A minibinder against a YgiT-type zinc finger protein

The starting design was a 94-residue minibinder that lay with its fourth and fifth helices against a YgiT-type zinc finger protein from Nocardioides. All structures and outcomes here were computed, and none was tested by experiment.

Target: MADVGEFPCVECGSSAVEVLRPHAVDRHGKLVVIRDVPMYECGSCGEVYLTPAVMKELDALVARLIAGGADEAIVHYQAA

Starting binder: SLNWEEELKRVLIAFGISPKEAERIIEEMKKKGLSYLEIALAIFSELVELTGDKNMKKTLEWLKKNVPEDEEEDYMPFIINIMMKAARKAKRRQ

Modelled complex:
């Protein structure tokens, strides 16, 4: 279900490969950068995709950091 | 909160549909009782038909097979991102 390693790239049709990349969220003047986010990247054309599971974890992480009072944060991705 | 209607309009506009026509298309499908997931997949299917793009078709078929209806909210951002990439690809190839 959440494994998109067999996911066909919409640009070129090649399978995407899991990589770790930074992801930045800028919400109402608050900037959160999450490092080492697992993404799928097409090795042929370079398109990147965030999976639904990762998007949910990112949303939760960002919400926790902002609720904790962060105006700016740089953190590492951590799956629950 | 997320506004799937606005996101789907943006996909249609990226493909070259006027904002007014994009709004009409989405409203007609809403009147037929389609969920936002069903609307998204219908729009993507039309893009595949109009372009004849075999890679887009492969991705569409994967989505139909692997996206559970009871997780629509979780998958919509993923699907919309894919559709935006497809619309931009189609625009480049015009």
């Amino acid at each position: 279900m959440a494994d998109v390693g067999e996911f066909p790239c919409v640009e070129c049709g090649s399978s995407a490969v899991e990589v770790l990349r930074p992801h930045a969220v800028d919400r109402h003047g608050k900037l959160v950068v999450i490092r080492d986010v697992p993404m799928y990247e097409c090795g042929s054309c370079g398109e990147v995709y965030l999976t639904p599971a990762v998007m949910k974890e990112l949303d939760a992480l960002v919400a926790r950091l902002i609720a904790g009072g962060a105006d700016e944060a740089i953190v590492h991705y951590q799956a629950a | 909160s997320l506004n799937w209607e606005e996101e789907l309009k943006r996909v249609l506009i990226a493909f070259g549909i006027s904002p007014k026509e994009a709004e009409r298309i989405i409203e007609e499908m809403k009147k037929k009782g389609l969920s936002y997931l069903e609307i998204a997949l219908a729009i993507f299917s039309e893009l595949v038909e109009l372009t004849g793009d075999k890679n887009m078709k492969k991705t569409l078929e994967w989505l139909k097979k692997n996206v559970p209806e009871d997780e629509e909210e979780d998958y919509m951002p993923f699907i919309i991102n894919i559709m935006m990439k497809a619309a931009r690809k189609a625009k480049r190839r015009q």

From helix 4, Thr59 and Trp62 covered the target's Phe7, while Asn55, Lys58 and Thr59 hydrogen-bonded to the target backbone. From helix 5, Phe78 and Ile82 added nonpolar packing, and Asp74, Lys85 and Arg92 formed salt bridges with the target's Lys56, Glu47 and Glu11, respectively. Each mutant was made from, and compared with, the best design so far, called the incumbent.

The mutant K58W+D74S+K85R was predicted to impair binding. Lys58 had bonded to the backbone of target Gly13, and Asp74 and Lys85 had supplied salt bridges. No reliable pose emerged, so the responsible substitution could not be identified.

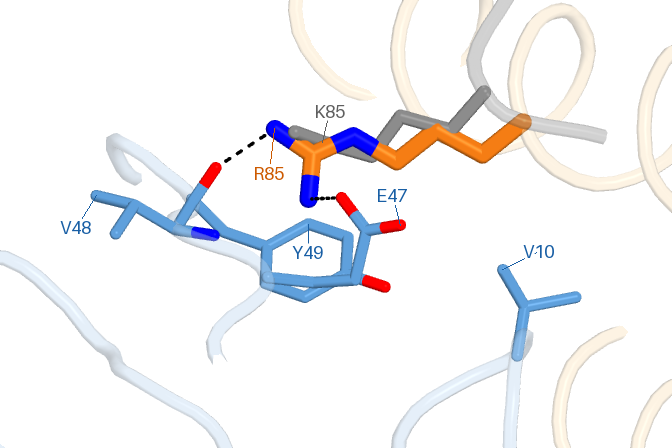
K85R beside target Val10, Glu47, Val48 and Tyr49, with the old side chain gray, the new one orange and target residues blue. The close-ups each come from a single predicted structure, whose polar contacts are dashed; the text counts only contacts that most of the models share.

F78L left the modelled interaction about as strong. In helix 5, phenylalanine had reached target Phe7, Leu50, Thr51, Pro52 and Met55, whereas leucine met Tyr49 and Leu50. A smaller nonpolar group apparently sufficed, but the starting design remained the incumbent.

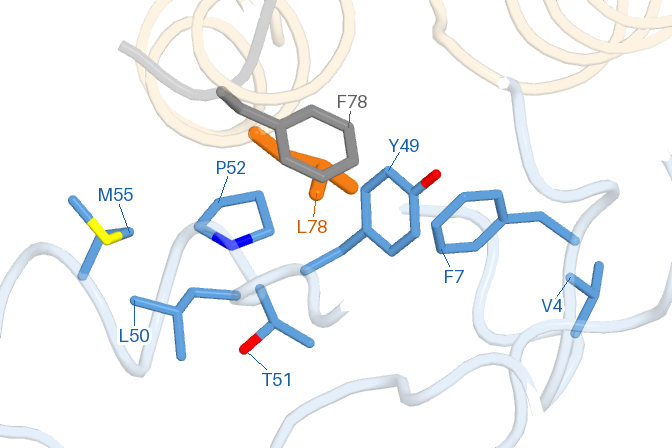
F78L near target Phe7, Tyr49, Leu50 and Pro52.

With Y75S+A86L+K89Y, all in helix 5, the modelled interaction got weaker. Tyr75 had rested on target Met1 and Pro52, Ala86 had grazed Val10, and Lys89 had bonded to the Val10 and Glu11 backbone. Lost packing or added bulk could have been responsible, but the mutant's placement was too uncertain to tell.

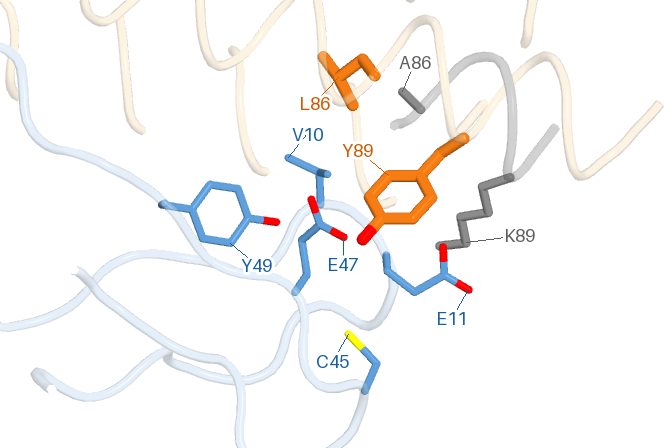
K89Y and A86L near target Val10, Glu11, Glu47 and Tyr49.

T59R was predicted to impair binding. Threonine had fitted against target Phe7 and Val10 while hydrogen-bonding to the Pro8 backbone. A long, charged arginine probably could not fit this close, largely nonpolar site, although no dependable pose showed a clash.

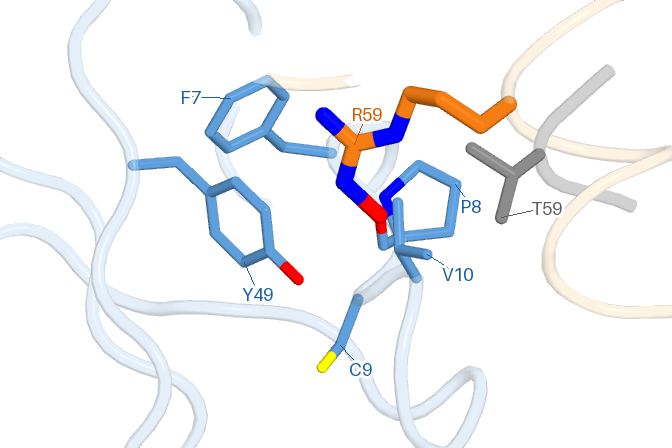
T59R beside target Phe7, Pro8 and Val10.

W62N weakened the modelled interaction. The tryptophan had covered target Val4, Phe7 and Pro8, and the mutant had no well-defined placement. A small polar amide was presumably a poor cover for that hydrophobic patch.

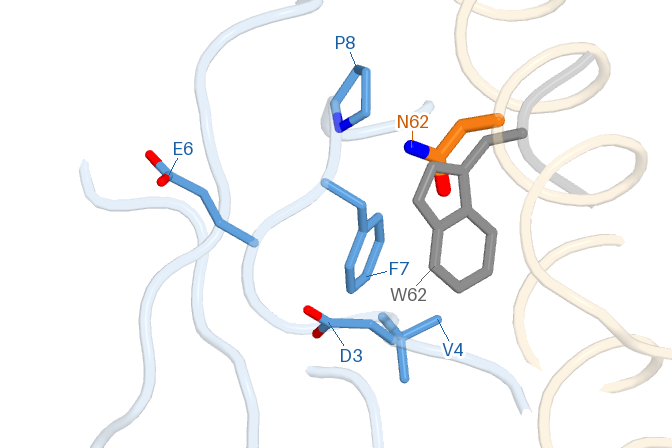
W62N beside target Val4, Phe7 and Pro8.

Predicted binding also suffered with K58E+K85I+R92Y. The substitutions removed the side chains that had paired with target Glu47 and Glu11 and reversed the charge near Gly13. Losing positive charge opposite an acidic target was a plausible cause, but no trustworthy pose supported it.

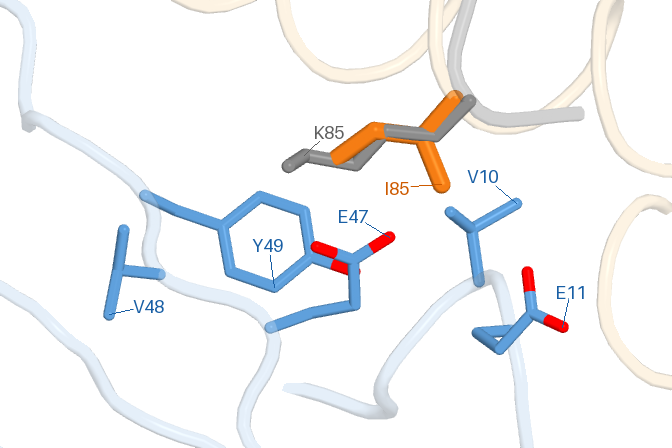
K85I near target Val10, Glu47, Val48 and Tyr49.

N81A was predicted to improve binding. In helix 5, asparagine had only brushed target Val48, whereas alanine packed against Thr51. The binder settled differently: its Leu2 and Glu7 reached target Pro52, and its Phe78 now lay on Val4, Phe7 and Tyr40, though Met56 and Ile82 let go of target Val10. The small methyl group may have permitted this new seating. The mutant became the incumbent.

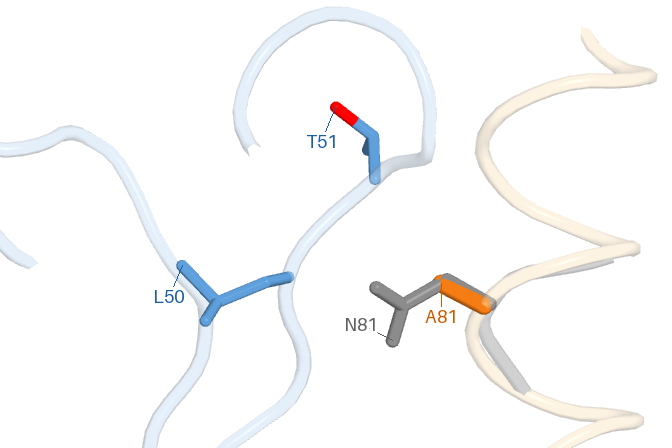
N81A beside target Leu50 and Thr51, with the old binder laid onto the new pose.

W62F made no appreciable difference to predicted binding and was not kept. Phenylalanine covered target Val4, Phe7 and Pro8 just as tryptophan had. Set against the asparagine result, this suggested that the site needed a hydrophobic face, but not specifically an indole.

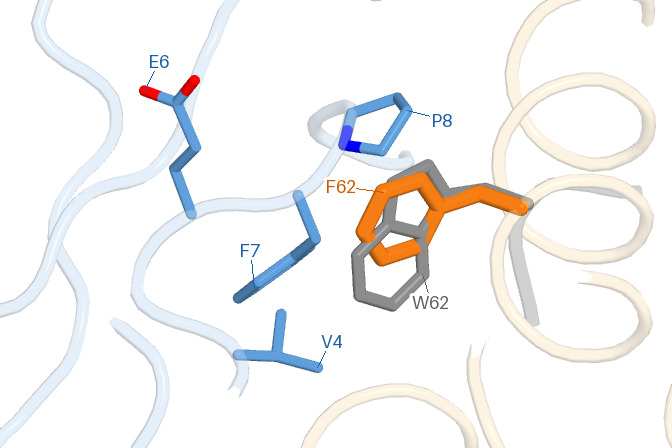
W62F against target Val4, Phe7 and Pro8.

The modelled interaction got stronger with W62F+E71K+F78L. Phe62 and Leu78 kept their predecessors' partners, while Lys71, in a loop where glutamate had made no lasting contact, formed a salt bridge with target Asp3. The binder's Ile82 also gained Tyr49. The charge reversal was a tempting explanation, but it had not been tested alone, and F78L had been neutral only in the earlier seating. All three substitutions were carried forward.

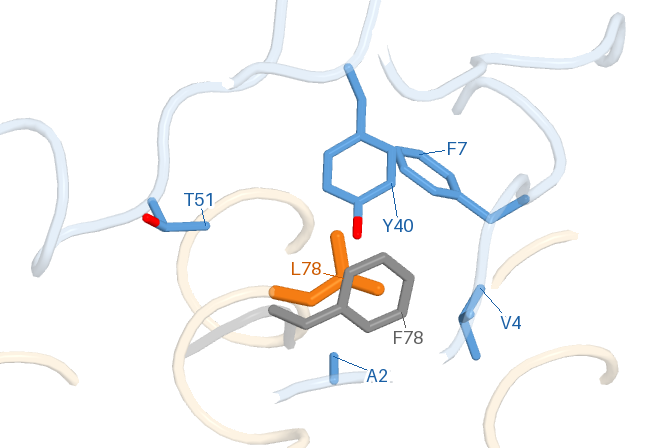
F78L among target Val4, Phe7 and Tyr40.

P77N was predicted to improve binding. In helix 5, proline had simply leaned on target Thr51. Asparagine kept that contact and added hydrogen bonds to Thr51 and the Ala53 backbone, which a proline side chain cannot make. These probably outweighed a lost backbone hydrogen bond between binder Asp74 and target Ala2, and the mutant became the incumbent.

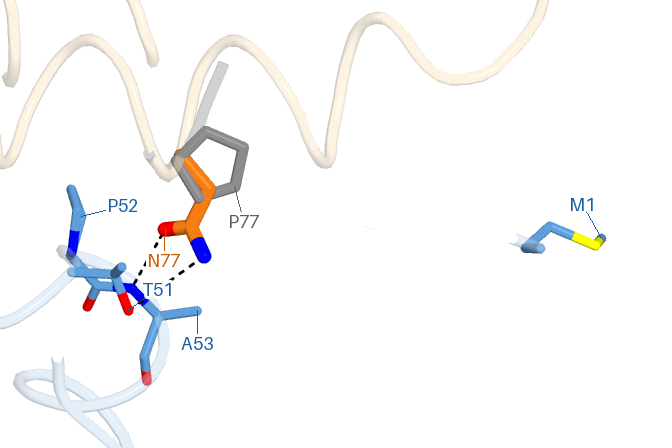
P77N beside target Thr51, Pro52 and Ala53.

K58D+Y75K+A86D made the modelled interaction much weaker. Lys58 had held target Pro8 and Gly13, Tyr75 had packed on Val4, and Ala86 had grazed Val10, but none of the replacements kept a steady contact. Binder Phe62 also lost Val4. Placing charges beside nonpolar residues, and adding acids opposite an acidic target, may both have contributed.

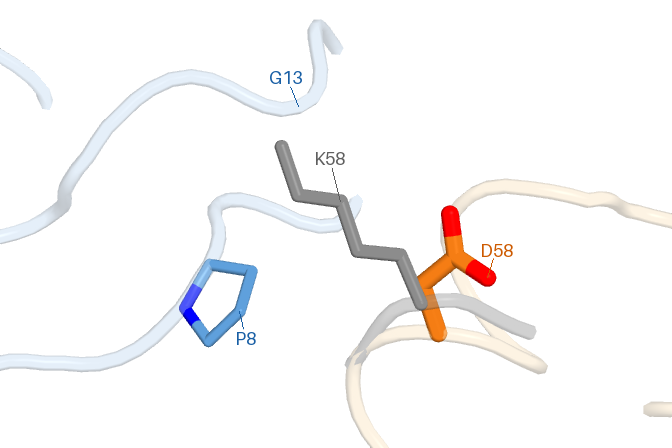
K58D near target Pro8 and Gly13.

The reversion K71E left predicted binding essentially unchanged, and lysine stayed. In this incumbent Lys71 lay against target Met1 and no longer bridged to Asp3, while glutamate merely skimmed Ala2. Positive charge here thus seemed dispensable, at least once Asn77 was present.

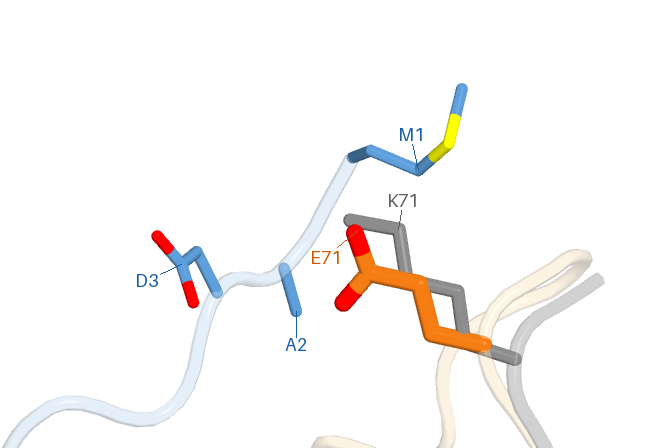
K71E near target Met1, Ala2 and Asp3.

E7L was likewise neutral for predicted binding and was set aside. Glutamate and leucine both packed against target Pro52 from helix 1, so this contact apparently had little preference between a charged and a nonpolar side chain.

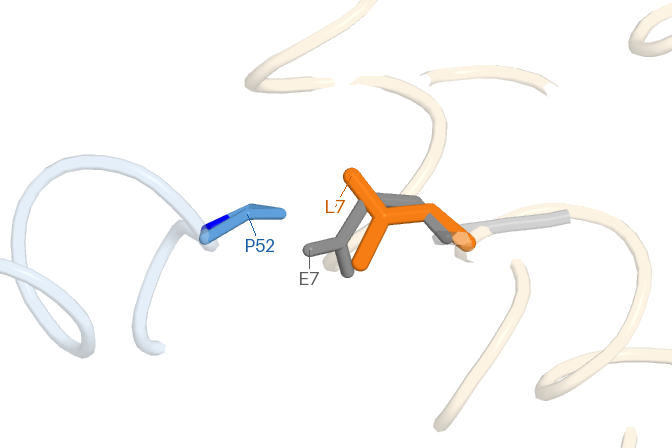
E7L beside target Pro52.

N55L+M56K+I82F was predicted to impair binding severely. Asn55 had bonded to the backbone of target Glu11, Met56 had lightly touched Val10, and Ile82 had packed on Phe7 and Tyr49. The mutant yielded no credible pose, leaving a lost hydrogen bond, a misplaced charge and an oversized ring as possible causes.

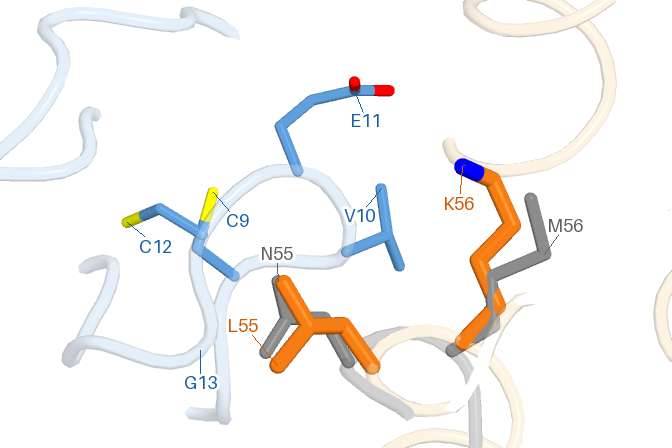
N55L and M56K near target Val10, Glu11, Cys12 and Gly13.

With K71A the modelled interaction held level, and the incumbent stood. Alanine gave up the lysine's contact with target Met1 at no evident cost, again suggesting that this loop side chain contributed little.

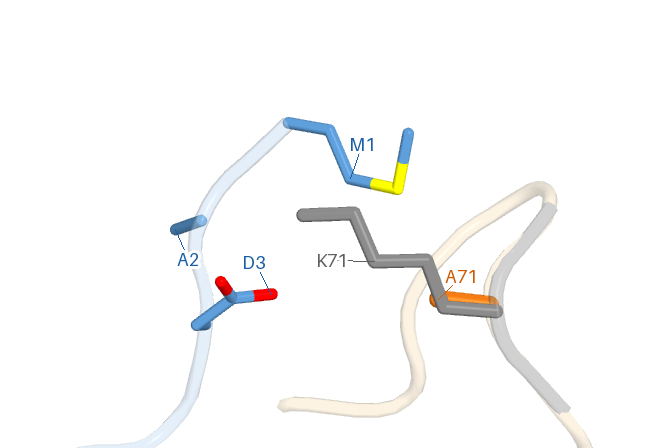
K71A near target Met1, Ala2 and Asp3.

The modelled interaction got weaker with L2Y+F62Y+A81V. Near the binder's N-terminus, Tyr2 kept target Lys56 but lost Pro52 and Ala53. Tyr62 gained a hydrogen bond to the Glu6 backbone but lost Val4. Val81 reached Tyr49 and Leu50 as well as Thr51, while binder Asn77 lost its hydrogen bond to Thr51. The larger side chains may have disturbed the fit, though none could be blamed individually.

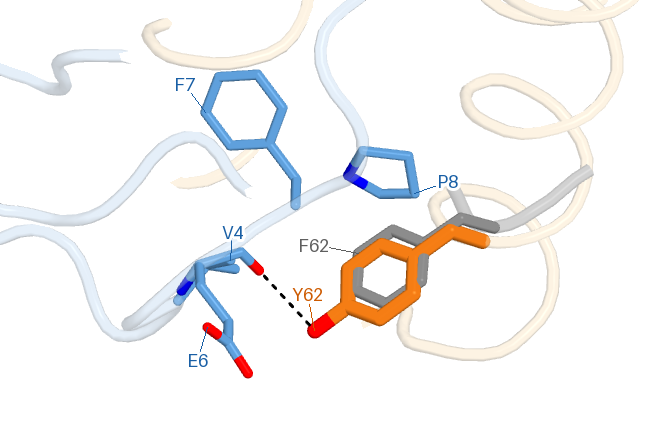
F62Y beside target Val4, Glu6, Phe7 and Pro8.

D53S+K58L+K89V brought no clear change in predicted binding and was not adopted. Ser53, in a loop, grazed target Val10 as aspartate had. Leu58 and Val89 gave up the lysines' hydrogen bonds to the Gly13, Val10 and Glu11 backbone, but binder Met56, Lys85 and Ala86 now packed on Val10, perhaps in compensation.

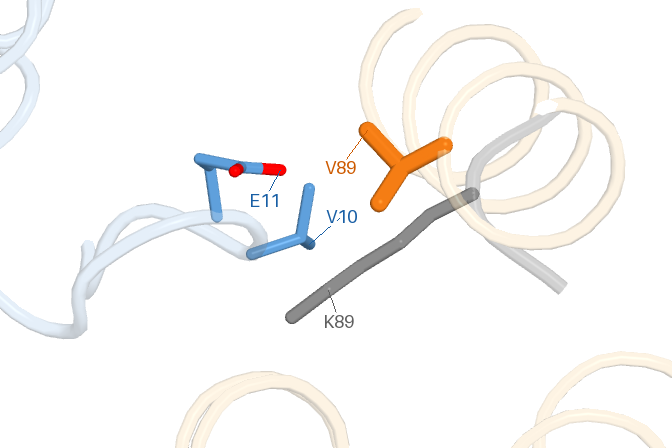
K89V beside target Val10 and Glu11.

The best design overall was the incumbent carrying W62F+E71K+P77N+F78L+N81A. It had a confidently modelled interface and was predicted to bind far better than the starting design.

Final binder: SLNWEEELKRVLIAFGISPKEAERIIEEMKKKGLSYLEIALAIFSELVELTGDKNMKKTLEFLKKNVPEDKEEDYMNLIIAIMMKAARKAKRRQ

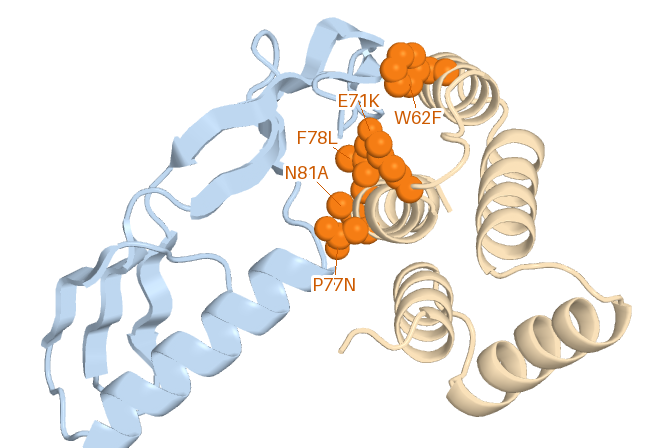
The final complex, with the target pale blue, the binder pale orange and the side chains that differ from the start as orange spheres.

The predictions favored hydrophobic cover for the target's Val4, Phe7 and Pro8, with phenylalanine or tryptophan at binder position 62, supported by leucine or phenylalanine at 78. They favored a compact threonine at 59, beside target Pro8 and Val10. Opposite target Thr51 and Ala53, they preferred a small alanine at 81 and a hydrogen-bonding asparagine at 77, the two substitutions that each improved predicted binding alone.

The best model also retained Leu2, Asn55, Tyr75 and Ile82, along with Lys85 and Arg92 facing target Glu47 and Glu11, although these were changed only in combinations. Binder positions 7 and 71 were tolerant, and the lysines at 58 and 89 could be replaced in one combination. The predictions disfavored arginine at 59 and asparagine at 62 and, less certainly, new acids or extra bulk at the interface.